The binder covers a surface of 8-oxo-dGTP diphosphatase from Micrococcaceae where exposed strands lie between helices, mixing hydrophobic patches with charged side chains. It is a nanobody, whose loops CDR1, CDR2 and CDR3 extend from a framework. All structures and binding effects here are computed, with no experimental measurement behind them.

Target sequence: MQHTISKPVVVGAAILNEVVRPTYMLAARRKAPKSLAGYWEFPGGKVEPDETPTDALLREIREELGVEIEILDHIAAPSEAGWQLDNGMNMHVFTAVVRSGTPEPLIEHDRLEWAALNASELHDLEWIPADRPIIDAILAQLGDPKATA

Starting nanobody: QVQLVESGGGLVQAGDSLRLACAASGITSSIRAMGWFRQAPGKEREYIARIFVEINDGYYADSVKGRYTISRDNAKNTAYLQMNSLKPEDTANYYCAALGAGGRGFLNQEDLYWGQGTQVTVSS

Predicted starting complex, target first:
């Protein structure tokens, strides 16, 4: 019997429309479980045993959206454990761009939306509540900290 | 301000291994990522690998994945690039780079701090 992982890590992607001056971010609407259906999130999933966070993210995005991504940067969380989710797990979020393909909601999601990369447009979507502070951190990091504070 | 000093380049034979080092100094607590680009004669500078400092996770360009391993010694503020199974095509000037708190991402080259470069030459 294989021993179980006692504390899985989750990874999520903030997929941007371009590297240099992104203006849109991809949001994904969950279709399951019932408690989360209709809420928007960063697509991603759990890191598997003997898998790195970035490898897990590439795998999850390929599976869920059918695309290859190029990872850009890591979004710093308030703690080294990551962004705490409502279920007690922790998530690490990375910005990314699509390297090849067109994103489609293949498994976990029923809708994808390219939302304008600003606070009012992003927060206008009904995000999973734990994800809202992550949106704010992404916006702060992508703007010049001196210019967008 | 961050200063980067590279070392470890040289002449090797195809199939050999080489380890590059990049020591960071200055305001090193602001560094979010460190990594390498390379530039062969007549070509544009090419991203090859980076390590995300906070989570200690490496990320690689397809051309080097499986052959190169990036790591970091936090106490020394030094990143290392282990290059295995070197090919003549890996011949280039290798530049260490670091992403600070004000940068948007590692692929935004104008946002990076740069080392001086170290030459790696792989003969057949």
């Amino acid at each position: 019997m294989q021993h179980t992982i006692s504390k899985p890590v989750v990874v999520g992607a903030a997929i941007l429309n371009e590297v240099v001056r992104p203006t849109y971010m991809l949001a994904a609407r969950r279709k399951a479980p019932k408690s989360l259906a209709g809420y928007w999130e960063f697509p991603g999933g759990k890191v598997e045993p003997d898998e790195t966070p970035t490898d897990a993210l590439l795998r999850e995005i390929r599976e869920e959206l059918g695309v290859e991504i190029e990872i850009l940067d890591h979004i710093a969380a308030p703690s080294e454990a990551g962004w705490q989710l409502d279920n007690g797990m922790n998530m690490h979020v990375f910005t990314a761009v699509v390297r090849s393909g067109t994103p489609e909601p293949l498994i976990e999601h029923d809708r994808l939306e390219w939302a304008a990369l600003n606070a009012s447009e992003l927060h206008d979507l009904e995000w999973i509540p734990a994800d809202r502070p992550i949106i704010d951190a992404i916006l702060a990091q992508l703007g010049d900290p001196k210019a967008t504070a | 301000q961050v200063q980067l000093v590279e070392s470890g380049g040289g002449l090797v034979q195809a199939g050999d291994s080489l380890r590059l080092a990049c020591a960071a100094s200055g305001i090193t607590s602001s560094i979010r990522a460190m990594g390498w680009f390379r530039q062969a004669p007549g070509k544009e500078r090419e991203y090859i690998a980076r390590i995300f400092v906070e989570i200690n996770d490496g990320y690689y360009a397809d051309s080097v994945k499986g052959r190169y391993t990036i790591s970091r010694d936090n106490a020394k503020n030094t990143a290392y690039l282990q290059m295995n199974s070197l090919k003549p095509e890996d011949t280039a000037n290798y530049y260490c780079a670091a992403l600070g708190a004000g940068g948007r991402g590692f692929l935004n080259q104008e946002d990076l701090y740069w080392g001086q470069g170290t030459q790696v030459t792989v003969s057949s």

Numbering runs sequentially along each chain, without an antibody scheme. Every replacement is in the binder, and each round is compared with the running best, initially the starting nanobody.

Round 1 tries Glu54Asn/Tyr59Met in CDR2, which is predicted to leave binding about unchanged, so the start remains the running best. Residue 54 shifts from the target's His74 to Ala76. Met59 keeps tyrosine's packing on the target's Thr54 and Ile71, but loses the Glu70 contact and the hydrogen bond to the Ile71 backbone. Some polar links elsewhere also vanish, so the contacts do not readily explain the tie.

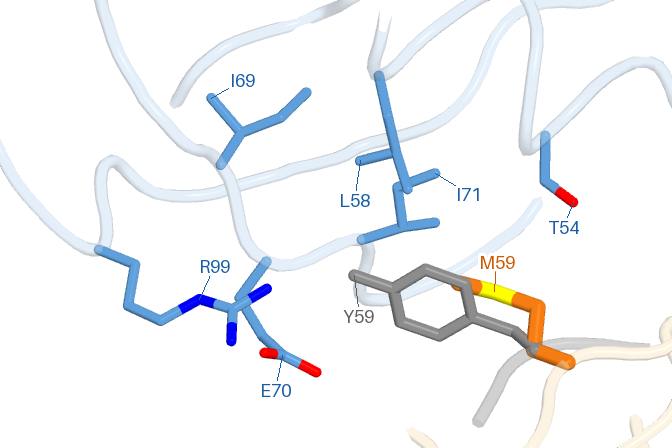
Tyr59Met near the target's Thr54, Glu70 and Ile71, with the old side chain gray, the new one orange and target residues blue. Throughout, dashed lines are the polar contacts of just the one model drawn; only those that persist from model to model count as bonds in the text.

Round 2, Tyr59Asn/Phe106Glu, is predicted to weaken binding greatly and is discarded. The variant cannot be placed reliably on the target, so its new contacts are unknown. Asparagine may be too small and polar to cover the target's Ile71, while glutamate puts a charge where CDR3's Phe106 grazed the target's hydrophobic Leu72.

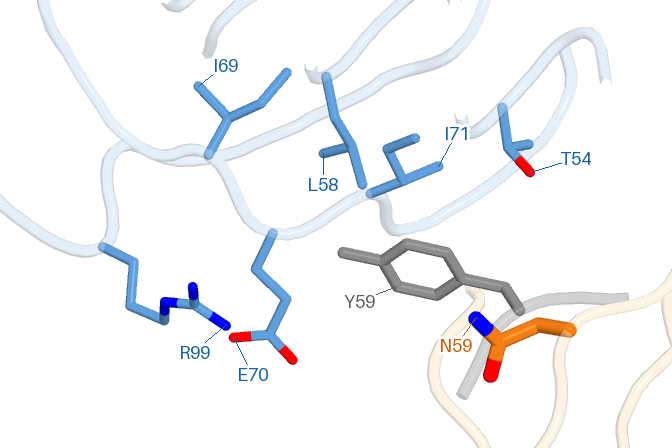
Tyr59Asn beside the target's Thr54, Glu70 and Ile71.

In round 3, Arg32Tyr/Ile55Thr/Tyr59Phe brings a steep predicted weakening of binding, again with no dependable pose. CDR1's Arg32 formed a salt bridge with the target's Asp73, which tyrosine cannot do. Threonine offers less hydrophobic surface than CDR2's Ile55, which rested on the target's Pro53, His74, His92 and Phe94. Phe59 lacks tyrosine's hydroxyl. Any of these could contribute.

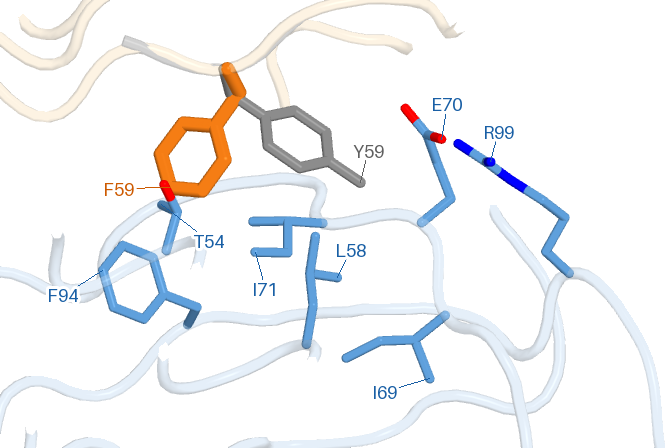
Tyr59Phe, overlaid on the earlier pose, near the target's Thr54, Glu70 and Ile71.

Phe52Trp/Gly102Arg, in round 4, is predicted to diminish binding sharply. CDR2's Phe52 nestles among the target's Thr54, Ile71, Asp73, His74 and Phe94, where a larger ring may not fit. Arginine also adds bulk to CDR3 where glycine only brushed the target's Pro145. No trustworthy complex emerges to test either idea.

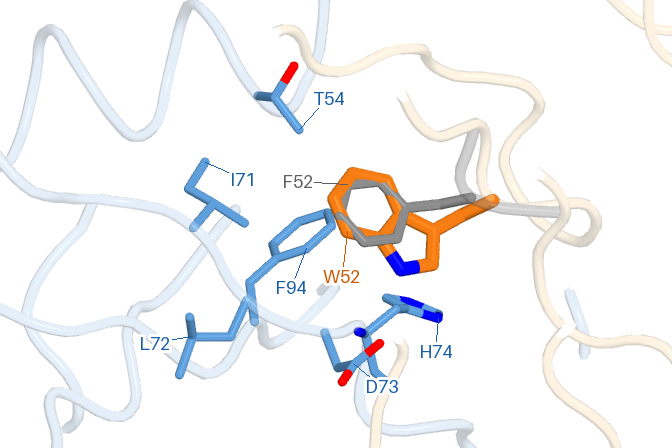
Phe52Trp among the target's Ile71, His74 and Phe94.

Round 5 combines Arg32Tyr/Phe52Val/Gly58Leu, and binding is predicted to weaken severely, with the pose unresolved. Position 32 again gives up its charge, and valine probably underfills the space held by Phe52. Leucine may also crowd CDR2, where Gly58 only skimmed the target's Thr54.

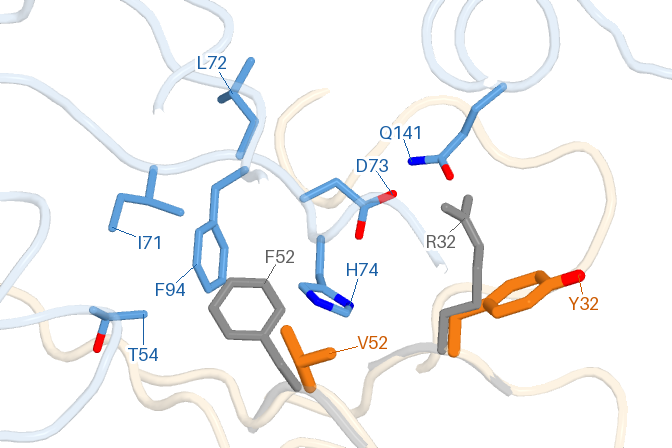
Phe52Val and Arg32Tyr, overlaid on the earlier pose, with the target's Asp73, Phe94 and Gln141.

For round 6, Ile55Gln/Arg104Trp/Leu107Phe is predicted to diminish binding greatly and yields no credible pose. Glutamine brings a polar amide to Ile55's largely nonpolar site. In CDR3, bulky rings replace Arg104 and Leu107, which lay against the target's Leu142 and Leu72 respectively. The running best is still the start.

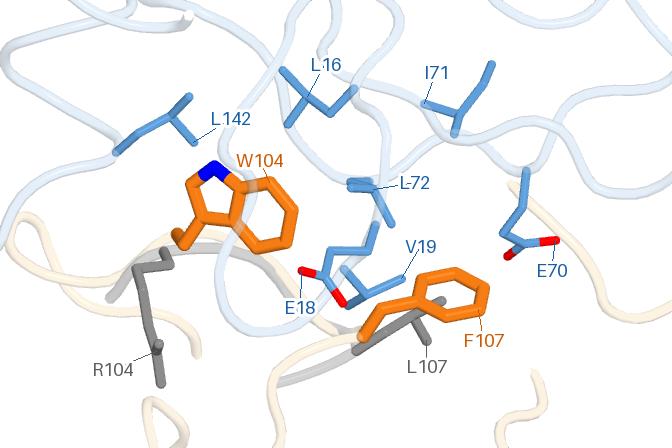
Arg104Trp and Leu107Phe, overlaid on the earlier pose, near the target's Leu72 and Leu142.

Round 7 introduces Arg32Lys/Gly105Leu, which is predicted to strengthen binding and becomes the running best. Lysine preserves the salt bridge to the target's Asp73, though arginine's contacts with Gln141 disappear. In CDR3, Gly105 hardly reached the target's Asp73, whereas leucine packs against its Val19. Added hydrophobic contact with the charge retained is a plausible explanation, but neither replacement is tested alone.

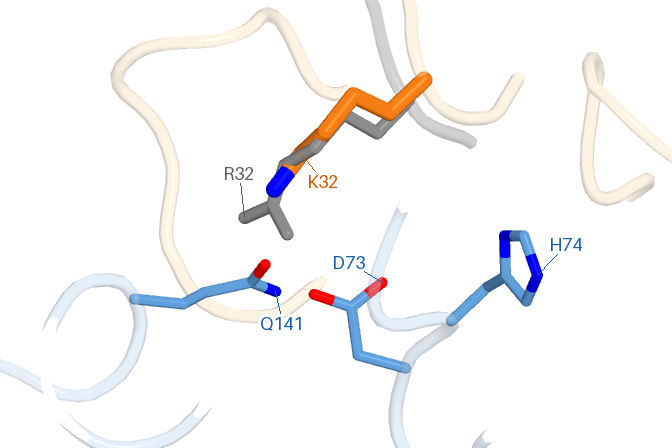
Arg32Lys with the target's Asp73, His74 and Gln141.

With that pair carried forward, round 8 adds Asp57Tyr/Arg104Lys and is predicted to weaken binding drastically. CDR2's compact Asp57 sat against the target's Pro53 and Thr54, hydrogen bonding to the latter's side chain and backbone, a geometry tyrosine is unlikely to reproduce. Lysine keeps Arg104's charge but may miss its hydrogen bond to the target's Leu142 backbone. The variant's placement is uncertain.

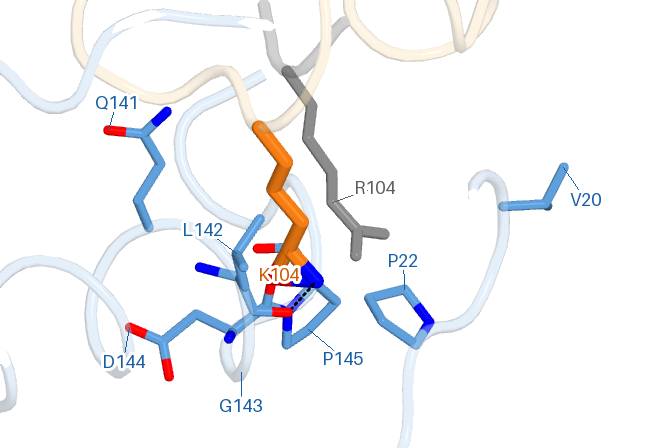
Arg104Lys near the target's Gln141, Leu142 and Pro145.

Round 9, Phe52Lys/Asp57Asn/Tyr59Thr, produces a large predicted weakening of binding and no reliable complex. Lysine puts a charge in the ring's hydrophobic site, and threonine shortens the reach toward the target's Ile71. Asparagine removes a negative charge that may suit the start of the target helix at Pro53 and Thr54, since backbone NH groups are exposed at such helix ends.

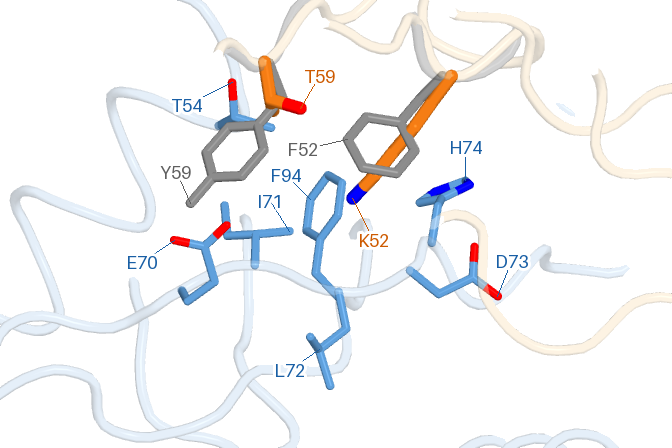
Phe52Lys and Tyr59Thr, overlaid on the earlier pose, by the target's Thr54, Ile71 and Phe94.

Ile55Asn/Leu105His follows in round 10 and is predicted to diminish binding heavily. Both replacements make a hydrophobic contact more polar: Ile55 lay on the target's His74, His92 and Phe94, and Leu105 on its Val19. Poorer packing is a reasonable guess, though no clear pose confirms it.

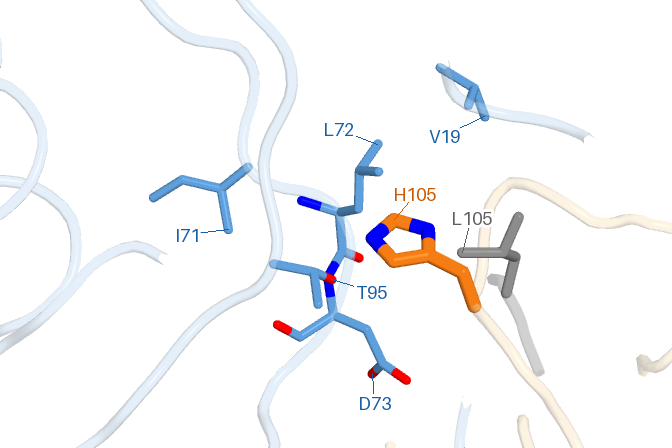
Leu105His, overlaid on the earlier pose, near the target's Val19, Leu72 and Asp73.

In round 11, Phe52Ile/Asp57Glu/Arg104Ser is predicted to weaken binding by a wide margin, leaving the pose in doubt. Isoleucine is hydrophobic but lacks a flat ring. Glutamate keeps the charge yet may overshoot the target's Thr54, and serine cannot match arginine's reach toward the target's Leu142. Keeping a side chain's chemical class need not preserve its fit.

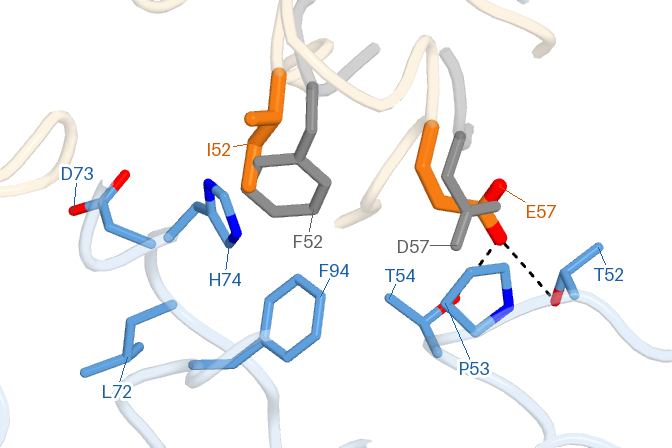
Phe52Ile and Asp57Glu with the target's Pro53, Thr54 and Phe94.

Round 12 makes Ala33Thr/Glu54Ile/Gln109Glu, predicted to boost binding, and all three join the running best. Ile54 retains glutamate's contact with the target's His74 and adds packing on Glu80, while the binder's Ile55 slips off His74. Removing a negative charge near the target's Glu80 may help, although the round with Asn54 also removed it without a net gain. CDR1's Thr33 just grazes the target's Asp73, which alanine did not, and CDR3's residue 109 has no lasting contact before or after. The credit cannot be divided.

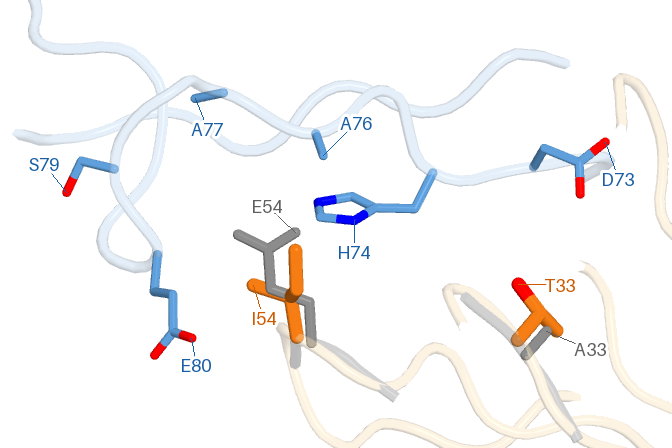
Glu54Ile and Ala33Thr near the target's Asp73, His74 and Glu80.

Arg50Tyr/Tyr59Lys, in round 13, is predicted to diminish binding greatly and is set aside. CDR2's Arg50 hydrogen bonded to the target's backbone at Ile71 and Leu72, whereas tyrosine makes no stable contact. Lys59 still touches the target's Ile71 but loses Thr54 and the hydrogen bonds to Glu70 and the Ile71 backbone. The framework's Asp62 also loses its salt bridge to the target's Arg99. New CDR3 contacts apparently do not compensate.

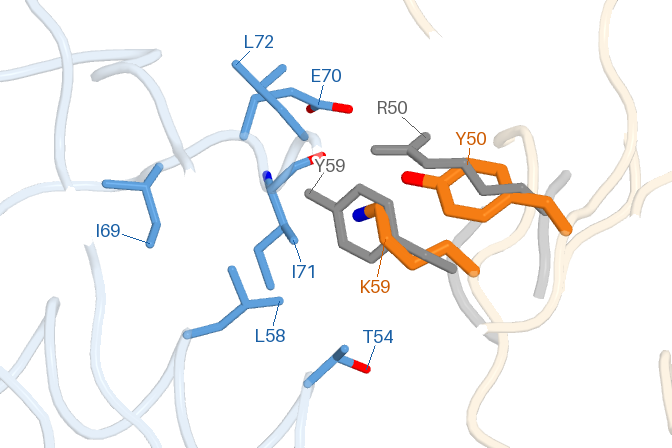
Tyr59Lys and Arg50Tyr along the target's Glu70, Ile71 and Leu72.

Round 14 pairs Asp57Tyr/Arg104His, and binding is predicted to weaken substantially, without a settled pose. Tyrosine again threatens the hydrogen bonds to the target's Thr54. Arg104 now bonds to the target's Gln141 through its own backbone, which histidine could in principle also do. That casts suspicion on Tyr57 without isolating it.

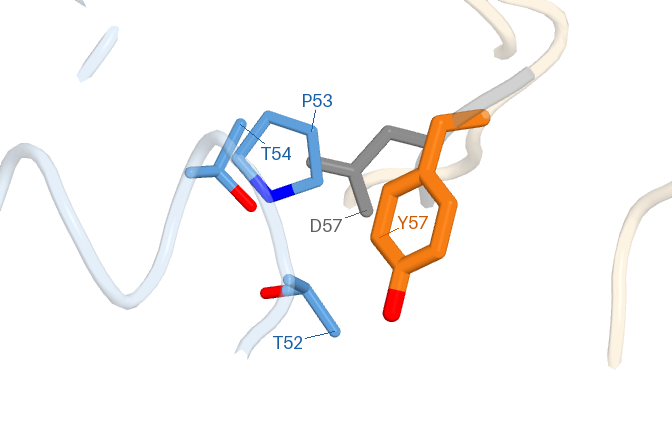
Asp57Tyr beside the target's Thr52, Pro53 and Thr54.

With Phe52Ile/Ile55Ser in round 15, binding is predicted to diminish steeply, and no convincing placement appears. Both original side chains lean on the target's Phe94, so shrinking them together probably leaves that patch poorly covered.

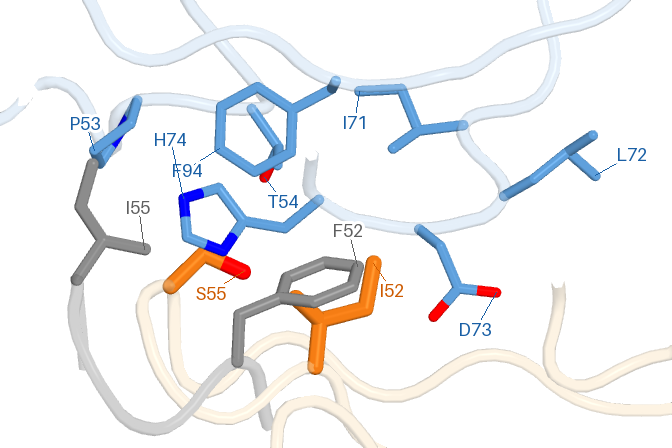
Phe52Ile and Ile55Ser around the target's Pro53, His74 and Phe94.

Round 16 tests Ile54Arg/Asp57Leu, which is predicted to weaken binding plainly and is not kept. Arg54 retains the target's His74 and Glu80, adds Ala76 and hydrogen bonds to the Ala77 backbone. Leu57 packs on the target's Pro53 and Phe94 but gives up the bonds to Thr54, and the binder's Phe52 loses the target's Thr54 and Ile71. The new contacts seem not to repay that disruption.

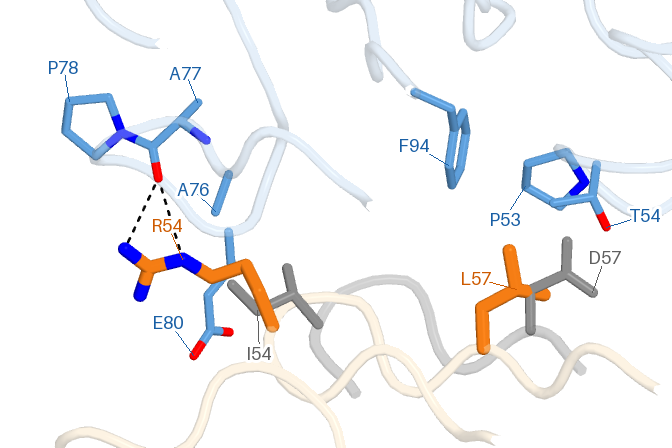
Ile54Arg and Asp57Leu with the target's Pro53, Thr54, Ala77 and Glu80.

The overall best is the round 12 design, carrying Arg32Lys/Ala33Thr/Glu54Ile/Gly105Leu/Gln109Glu. Together these are predicted to strengthen binding greatly over the start, with a well-defined modelled interface.

Final nanobody: QVQLVESGGGLVQAGDSLRLACAASGITSSIKTMGWFRQAPGKEREYIARIFVIINDGYYADSVKGRYTISRDNAKNTAYLQMNSLKPEDTANYYCAALGAGGRLFLNEEDLYWGQGTQVTVSS

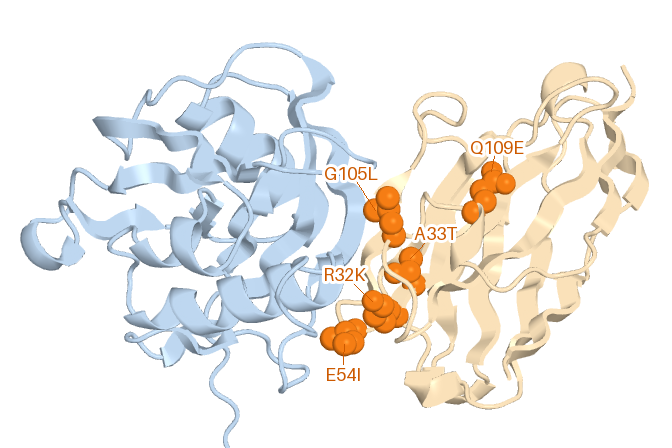
The final complex, with the target pale blue, the binder pale orange and side chains that differ from the start as orange spheres.

For this target, the predictions favor a binder anchored by CDR2. They favor the ring of Phe52 and the hydrophobic Ile55 over the target's Phe94 patch, a short acidic Asp57 at its Thr54, and Arg50 and Tyr59 bonding to its strand around Ile71. Methionine at 59 appears tolerable in one combination, and the binder's Asp62 adds a salt bridge to the target's Arg99.

Around that core, the favored designs place hydrophobic side chains at binder positions 54 and 105, with Leu105 ending up against the target's Leu72. They also keep Arg104 and a positive residue at 32, although the Lys32 salt bridge is absent from the final model. The predictions argue against resizing Phe52, making Ile55 polar, or giving up the hydrogen bonds of Arg50 and Asp57, with the caution that every replacement was judged in combination with others.